# Nanobody design against a Campylobacter NifU domain protein

The target is the NIF system FeS cluster assembly NifU C-terminal domain-containing protein from an unclassified Campylobacter.

Target sequence: MLPFSDEELIEPAKASLAKNLYILERDGGGLEFLGVKNGVVYIKLIGACSGCVASHTTLKYALEKNLKIDIHPDLTLINLNGGKDEFAKL

Starting nanobody, numbered sequentially along the chain: QVQLQESGGGLVQAGGSLRLSCAASGRTSSINIMGWFRKAPGKEREFVAAIKLSNGRTYYADSVKGRFAFSRDNAKNTVYLQMNSLKPEDTAVYYCVAETKRGGLLIILDDIDYWGQGTQVTVSS

Predicted structure:
């Protein structure tokens, strides 16, 4: 159980993602930050690698690993292909 | 303070093309990222395209990749979105946006500082 609210996690999550964004930028990729809900950080991958399932999995785990290191081991990260519309329905 | 003015919207048949323009004025030297979002009826605002001004690298949503092309004027105050092979699903109000706070390409809707007033694009079948 996280000792932080979803609201408290927003800025730390953005900072961790921004710090590690170079992983995506080298391949011409980026991400959209969608939000945090129930200790899960939601993003949408964009750019050159957005259509490759294996690439999405590798990028997800790299970013998630850094979230766990930077903030808390119970944090997880999910890529929502439906973006903000999908996040709003959670 | 930055002001953004879009133009180039209109009505076009499916398969057609439009070119959107966005002119920035004011403190334009503070802009790190320029881009486009769109709002269709009944949907949340969604990312379309962006350019990181420091290196000129462009980024696209999957739904428009290969059909839309971002470019900028040599004067650096105007960006364009060339929209080709338009589909009815592209019908939306298109907003030019500018972000002044982050140095990397991390697209955060809530962190976008400046929004244009929007230009309507309607694609008929």
């Amino acid at each position: 159980m996280l000792p932080f609210s979803d609201e408290e996690l927003i800025e730390p999550a953005k900072a961790s993602l921004a710090k590690n964004l170079y992983i995506l930028e080298r391949d011409g990729g980026g991400l959209e930050f969608l939000g945090v809900k129930n200790g899960v950080v939601y993003i949408k991958l964009i750019g050159a690698c957005s259509g490759c399932v294996a690439s999405h999995t590798t990028l997800k785990y790299a970013l998630e690993k850094n979230l766990k290191i930077d903030i808390h081991p119970d944090l997880t990260l999910i890529n929502l292909n439906g973006g903000k519309d999908e996040f709003a329905k959670l | 303070q930055v002001q953004l003015q879009e133009s180039g919207g209109g009505l076009v048949q499916a398969g057609g093309s439009l070119r959107l323009s966005c002119a920035a004025s004011g403190r334009t030297s503070s802009i790190n990222i320029m881009g486009w979002f769109r709002k269709a009826p009944g949907k949340e605002r969604e990312f379309v395209a962006a350019i990181k001004l420091s290196n000129g690298r462009t980024y696209y949503a999957d739904s428009v990749k290969g059909r839309f092309a971002f470019s900028r004027d040599n004067a650096k105050n105007t960006v364009y979105l060339q929209m080709n092979s338009l589909k009815p699903e592209d019908t939306a109000v298109y907003y030019c946006v500018a972000e002044t706070k982050r140095g990397g390409l991390l697209i955060i809707l809530d962190d976008i500082d400046y929004w244009g007033q929007g230009t309507q694009v309607t694609v008929s079948s």

All structures and binding outcomes here are computed predictions, not laboratory measurements.

## Mutant 1: G104S + I107S

G104S + I107S is predicted to weaken binding relative to the starting nanobody. Both swaps lie in the binder's CDR3 loop, where serine replaces a flexible glycine and a hydrophobic isoleucine. Neither design settles reliably on the target, so no contacts can explain the difference. The starting design remains the current lead.

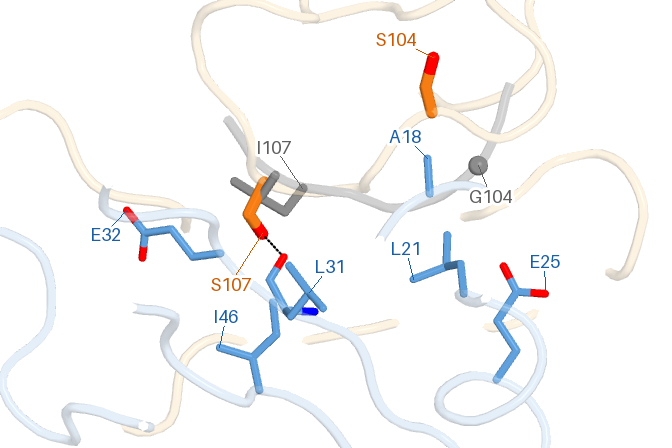
G104S and I107S are shown near target Leu21, Leu31 and Glu32, with old side chains gray, new ones orange and target residues blue. Each close-up shows one of several predicted models, with close polar atoms joined by dashes; the discussion ignores those that don't recur across predictions.

## Mutant 2: L105N + I107H

With L105N + I107H, the modelled interaction gets weaker. Two aliphatic CDR3 side chains become polar. This might remove surface useful for burial against the target, but the docking is too uncertain to tell. Both swaps are dropped.

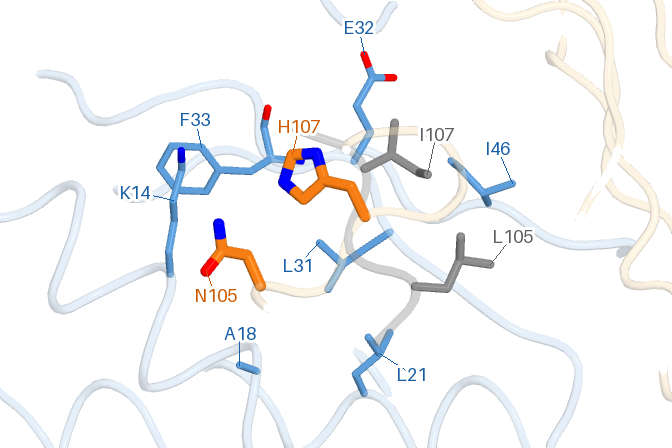
L105N and I107H appear with target Leu21, Leu31, Phe33 and Ile46.

## Mutant 3: R102N + L105V

R102N + L105V is predicted to weaken binding. CDR3 loses a positive charge at 102 and gains a shorter, β-branched side chain at 105. There is still no dependable binding geometry to interpret, and the current lead stays.

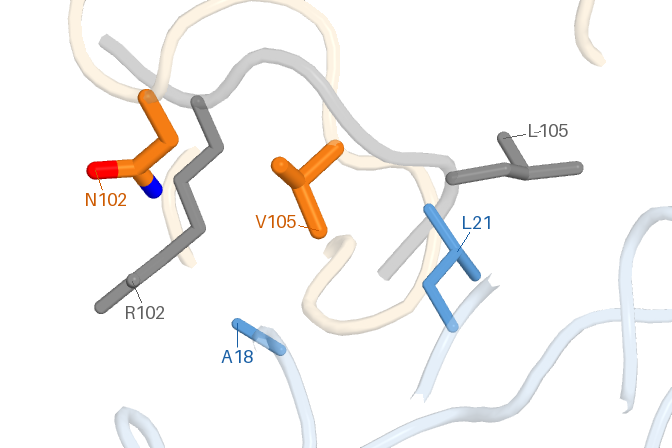
R102N and L105V are drawn near target Ala18 and Leu21, with the old binder laid onto the new pose.

## Mutant 4: L105V + D111W

The modelled interaction gets weaker with L105V + D111W. Valine at 105 now accompanies a bulky indole in place of a small CDR3 carboxylate. The placement remains unresolved, leaving the cause open, and neither swap is kept.

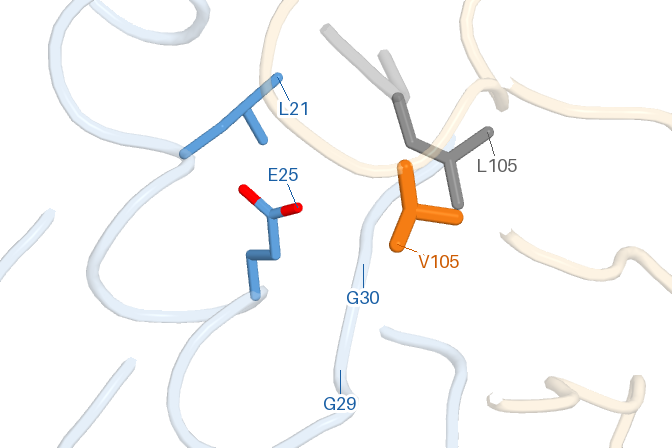
L105V is shown beside target Leu21, Glu25, Gly29 and Gly30.

## Mutant 5: Y59D + L105S

Y59D + L105S is predicted to weaken binding. An aromatic ring in CDR2 and a leucine in CDR3 give way to small polar groups. Lost hydrophobic surface is a possible cause, although no trustworthy contacts support it. The starting design is retained.

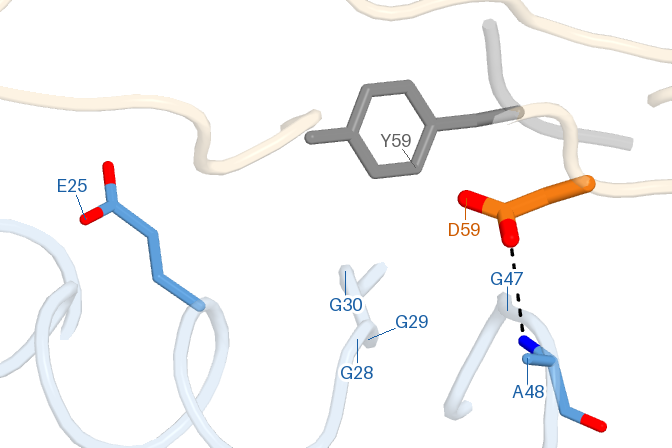
Y59D is shown with target Glu25, Gly28, Gly29 and Gly47.

## Mutant 6: L105Q + L109M

For L105Q + L109M, the modelled interaction gets weaker. In CDR3, glutamine makes position 105 polar, while methionine keeps 109 hydrophobic but more flexible. Without a reliable complex, their effects cannot be traced. The current lead is unchanged.

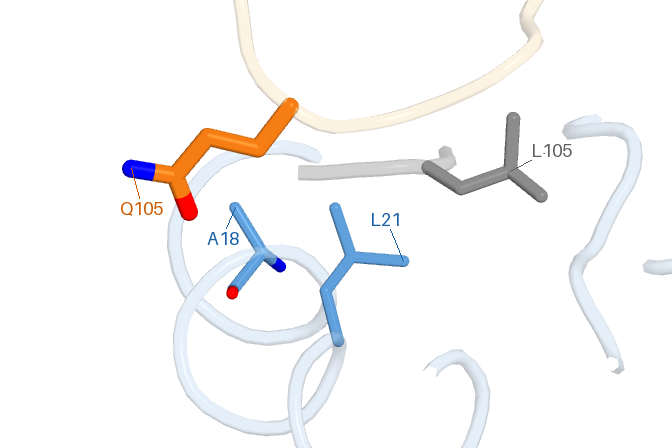
L105Q appears near target Ala18 and Leu21, with the old binder superimposed on the new pose.

## Mutant 7: L109Y + D111E

L109Y + D111E is predicted to strengthen binding, and the nanobody now adopts a well-defined position. In CDR3, Tyr109 hydrogen-bonds to target Glu32 and rests against target Lys84. Binder Glu111 forms a salt bridge with target Lys14, although it also approaches the negative Glu11.

Tyrosine offers a hydroxyl that leucine lacks, and glutamate reaches farther than aspartate. Either could help anchor the loop, but their contributions cannot be separated. This mutant becomes the current lead.

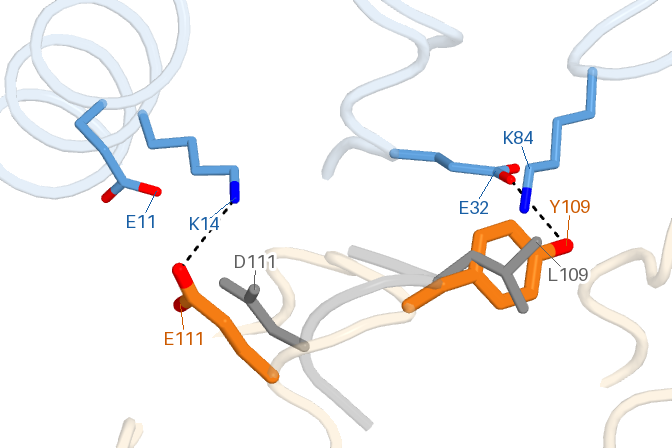
L109Y and D111E are shown with target Glu11, Lys14, Glu32 and Lys84.

## Mutant 8: Y59S + L105Y + I108L

Y59S + L105Y + I108L is predicted to weaken binding sharply. In the current lead, binder Tyr59 covers target Gly28 and Gly29. Binder Leu105 lies against target Gly30 and Ile46, with its backbone hydrogen-bonded to that of Leu31, while binder Ile108 leans on target Lys14.

The mutant has no reliable placement. Glycines expose a flat surface that a ring can cover better than serine, and the reshaped CDR3 side chains may also fit poorly. All three swaps are discarded.

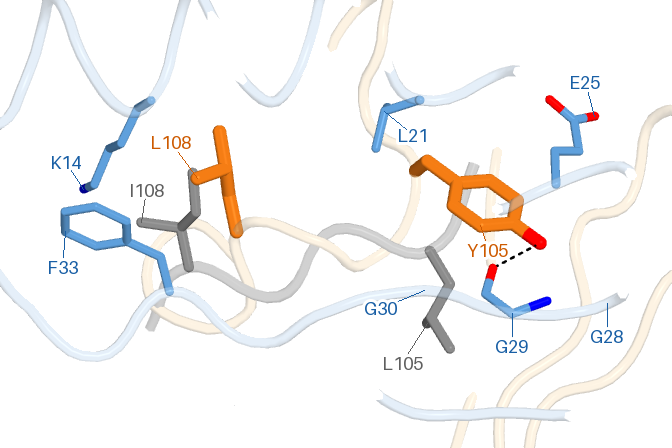
L105Y and I108L appear with target Lys14, Leu21, Gly30 and Phe33.

## Mutant 9: R57S + L106W

The modelled interaction gets much weaker with R57S + L106W, and the docking becomes uncertain. Before the swaps, Arg57 in CDR2 touches target Gly28, and Leu106 in CDR3 nestles among target Ala18, Leu21 and Leu31. This hydrophobic patch between helix and strand may be too small for tryptophan, though shortening Arg57 could also matter. The current lead stays.

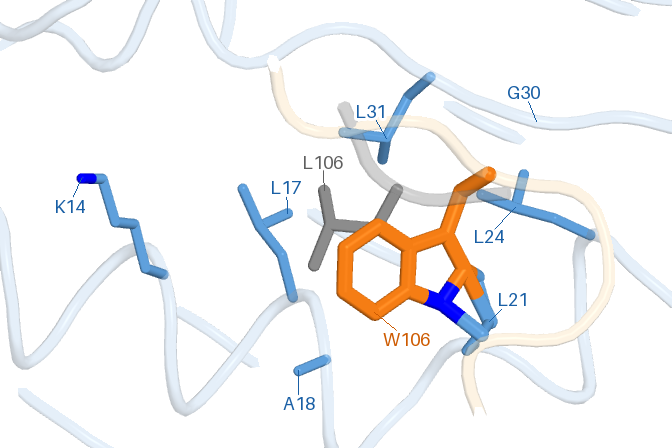
L106W is drawn among target Leu17, Ala18, Leu21 and Leu31.

## Mutant 10: I107V + I108L + Y109R

I107V + I108L + Y109R is predicted to weaken binding greatly. In the current lead, binder Ile107 makes backbone hydrogen bonds with target Leu31 and Phe33, much like an added β-strand, and contacts target Glu32 and Ile46. Binder Ile108 meets target Lys14, and Tyr109 links target Glu32 and Lys84.

No dependable arrangement survives the swaps. Arginine might be repelled by Lys84, and the altered aliphatic shapes might disturb the strand pairing. None is carried forward.

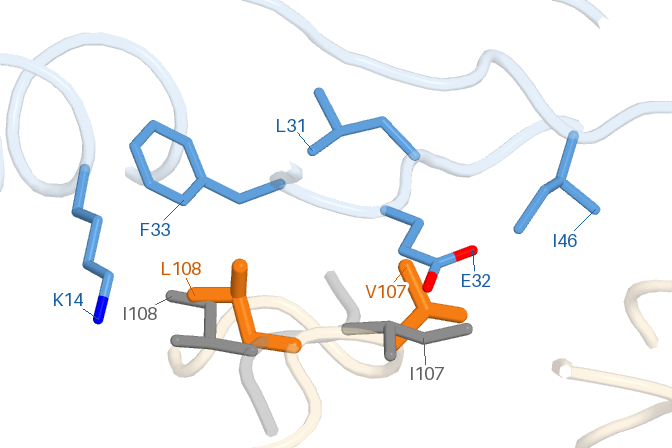
I107V and I108L are shown against target Lys14, Leu31, Glu32, Phe33 and Ile46.

## Mutant 11: K52L + Y109E

With K52L + Y109E, the modelled interaction gets much stronger. In CDR2, Lys52 only grazes target Glu25, and its leucine replacement has no persistent partner. At binder position 109, glutamate gives up tyrosine's hydrogen bond to target Glu32 and forms a salt bridge with target Lys84.

That ion pair plausibly outweighs the new repulsion from Glu32, although an indirect contribution from K52L cannot be excluded. Both swaps enter the current lead.

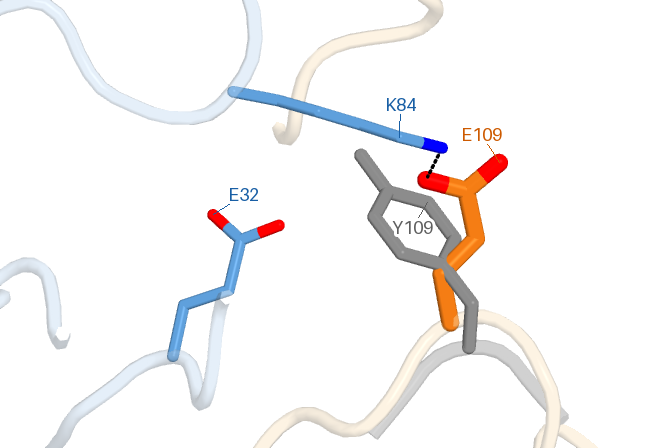
Y109E is shown with target Glu32 and Lys84.

## Mutant 12: I31L + L106Y

I31L + L106Y is predicted to weaken binding substantially, leaving the complex poorly defined. The binder's Ile31, in CDR1, has no lasting contact to lose, whereas its Leu106 occupies the patch of target Ala18, Leu21 and Leu31. As with tryptophan, a large ring at 106 may crowd this site, though neither is tested alone. The current lead is kept.

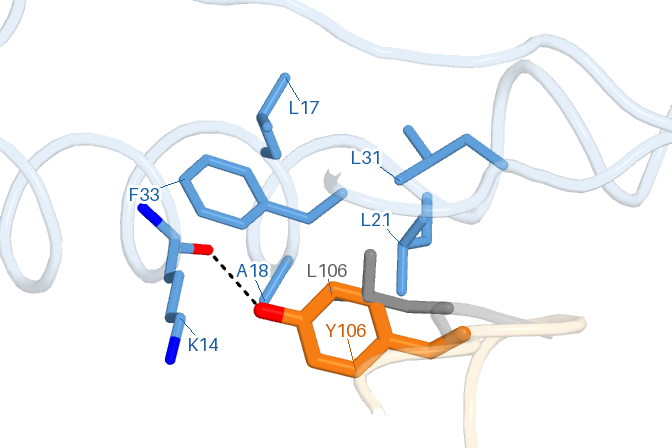
L106Y appears among target Ala18, Leu21, Leu31 and Phe33.

## Mutant 13: G104V + L105F + I107N

The modelled interaction gets far weaker with G104V + L105F + I107N. In the current lead, the backbone of binder Gly104 hydrogen-bonds to target Glu25. Binder Leu105 and Ile107 pair with the target strand, and both touch target Ile46.

The mutant cannot be placed with confidence. Side-chain swaps preserve these backbone groups but can shift them: valine restricts the loop, phenylalanine adds bulk, and asparagine favors strands less than isoleucine does. The swaps are dropped.

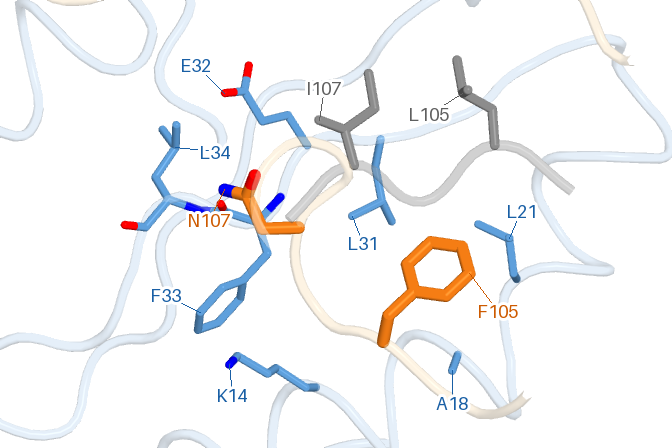
L105F and I107N are shown near target Leu31, Glu32 and Phe33, with the mutant laid onto the earlier design's pose.

## Mutant 14: N32D + E99D + T100K

N32D + E99D + T100K is predicted to strengthen binding. Binder position 32 in CDR1 and positions 99 and 100 in CDR3 make no sustained target contact before or after. Elsewhere, binder Arg57 gains a salt bridge and Tyr59 a hydrogen bond, both with target Glu25, while binder Ile107 loses touch with target Ile46.

The rearranged charges may adjust how the loops sit, but direct contacts do not explain how. This mutant becomes the current lead.

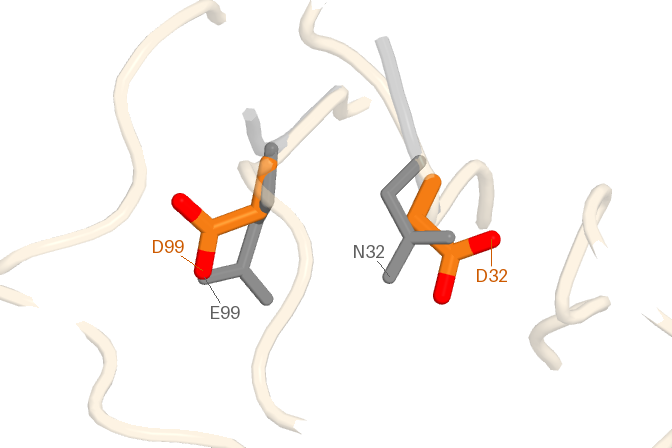
N32D and E99D are shown, with no target residue close enough to be drawn.

## Mutant 15: G103D + I108L + E111D

G103D + I108L + E111D is predicted to weaken binding markedly. Binder position 103 still just brushes target Leu21 and Glu25, and position 108 still contacts target Lys14 and Phe33. Binder Asp111 keeps the salt bridge to Lys14 and stays near Glu11, but loses glutamate's packing against that lysine. Framework Glu44 also comes close to the similarly charged target Asp85.

Lost packing and acidic crowding may contribute, yet these modest changes hardly explain so large a drop. The current lead stays.

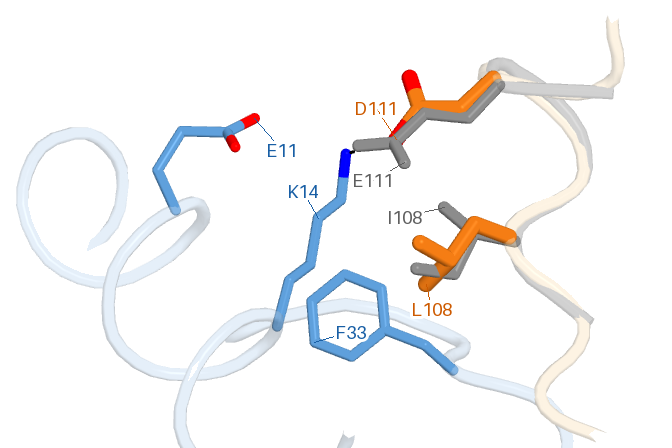
I108L and E111D appear with target Glu11, Lys14 and Phe33.

## Mutant 16: N55D + G104Q + D110G

For N55D + G104Q + D110G, the modelled interaction gets much weaker. Binder Gln104 lies against target Leu21, which glycine only skims, but D110G removes a salt bridge to target Lys14. In CDR2, position 55 loses its faint contact with target Glu25, and Arg57 and Tyr59 lose their polar bonds to that residue.

An aspartate near Glu25 may disrupt this network through repulsion. Losses at both sites probably outweigh the added packing, and the swaps are rejected.

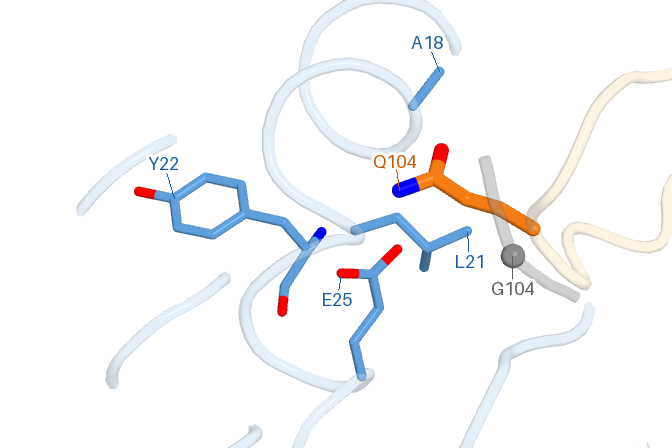
G104Q is drawn beside target Ala18, Leu21, Tyr22 and Glu25.

## Mutant 17: D99N + E109A

D99N + E109A is predicted to weaken binding considerably. Binder position 99 stays out of regular contact. Alanine at 109 relieves the repulsion from target Glu32 but cannot form the salt bridge to Lys84. Together with mutant 11, this suggests that the bridge is worth its cost, although D99N could act indirectly. The current lead is unchanged.

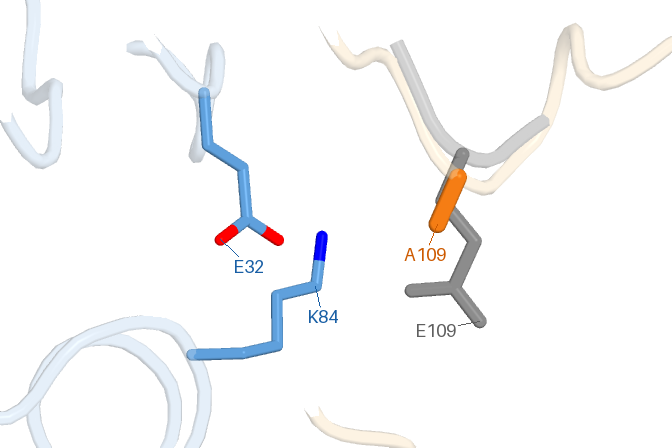
E109A is shown near target Glu32 and Lys84.

## Mutant 18: L52M + G103R

The modelled interaction gets weaker with L52M + G103R. Binder position 52 makes only marginal contact with target Glu25 as either residue. Binder Arg103 extends glycine's slight contact with target Leu21 and Glu25 to Lys19 and Tyr22, without forming a salt bridge. Lost loop flexibility is a possible cause, but the contacts offer no clear explanation. Neither swap is kept.

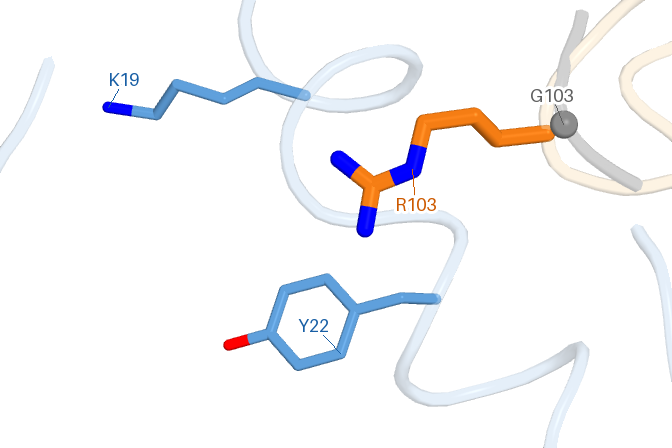
G103R appears beside target Lys19 and Tyr22.

## Mutant 19: Y59F + I108V

Y59F + I108V is predicted to weaken binding. Binder Phe59 still covers target Gly29 and Ile46 but lacks the hydroxyl that bonds to Glu25. Binder Val108 keeps contact with target Lys14 and Phe33, and binder Leu105 gains contact with target Gly30. The missing hydrogen bond is a likely cause, though the smaller valine may share responsibility. The current lead stands.

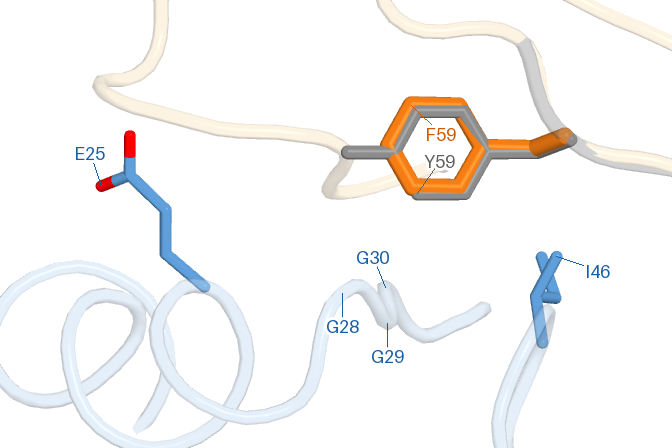
Y59F is shown with target Glu25, Gly29 and Ile46.

## The best design and what the target favors

Mutant 14 is the best design overall, with a confidently modelled interface and much stronger predicted binding than the starting nanobody. It carries N32D + K52L + E99D + T100K + L109E + D111E.

Final sequence: QVQLQESGGGLVQAGGSLRLSCAASGRTSSIDIMGWFRKAPGKEREFVAAILLSNGRTYYADSVKGRFAFSRDNAKNTVYLQMNSLKPEDTAVYYCVADKKRGGLLIIEDEIDYWGQGTQVTVSS

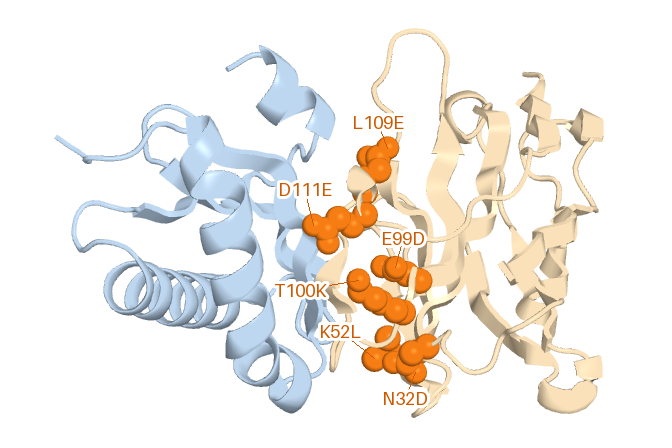
The whole final complex shows the target in pale blue, the binder in pale orange and side chains that differ from the start as orange spheres.

Every mutant combines swaps, so preferences at individual positions remain inferences. The predictions favor an aliphatic CDR3 segment running along the target's strand. Binder Leu105 pairs its backbone with target Leu31, and Ile107 with Leu31 and Phe33. Binder Leu106 fills the patch at target Ala18, Leu21 and Leu31, while Ile108 rests on Lys14 and Phe33.

Next along the loop, the models favor acidic side chains: binder Glu109 for target Lys84, and Asp110 and Glu111 for target Lys14. In CDR2, they favor arginine at 57 and tyrosine at 59, which engage target Glu25 and cover Gly28 and Gly29. The unaltered framework contributes too, with Lys43 and Glu44 against the target helix around Asp85, Phe47 on target Ile46, and Lys65 bonded to target Gly47 and Ser50.

The predictions argue against aromatic rings at binder positions 105 and 106, polar replacements at 105 and 107, and even conservative swaps at 108. They also discourage replacing Gly103 or Gly104, removing the Tyr59 hydroxyl, adding acids near target Glu25, or giving up the carboxylates that meet the target's lysines.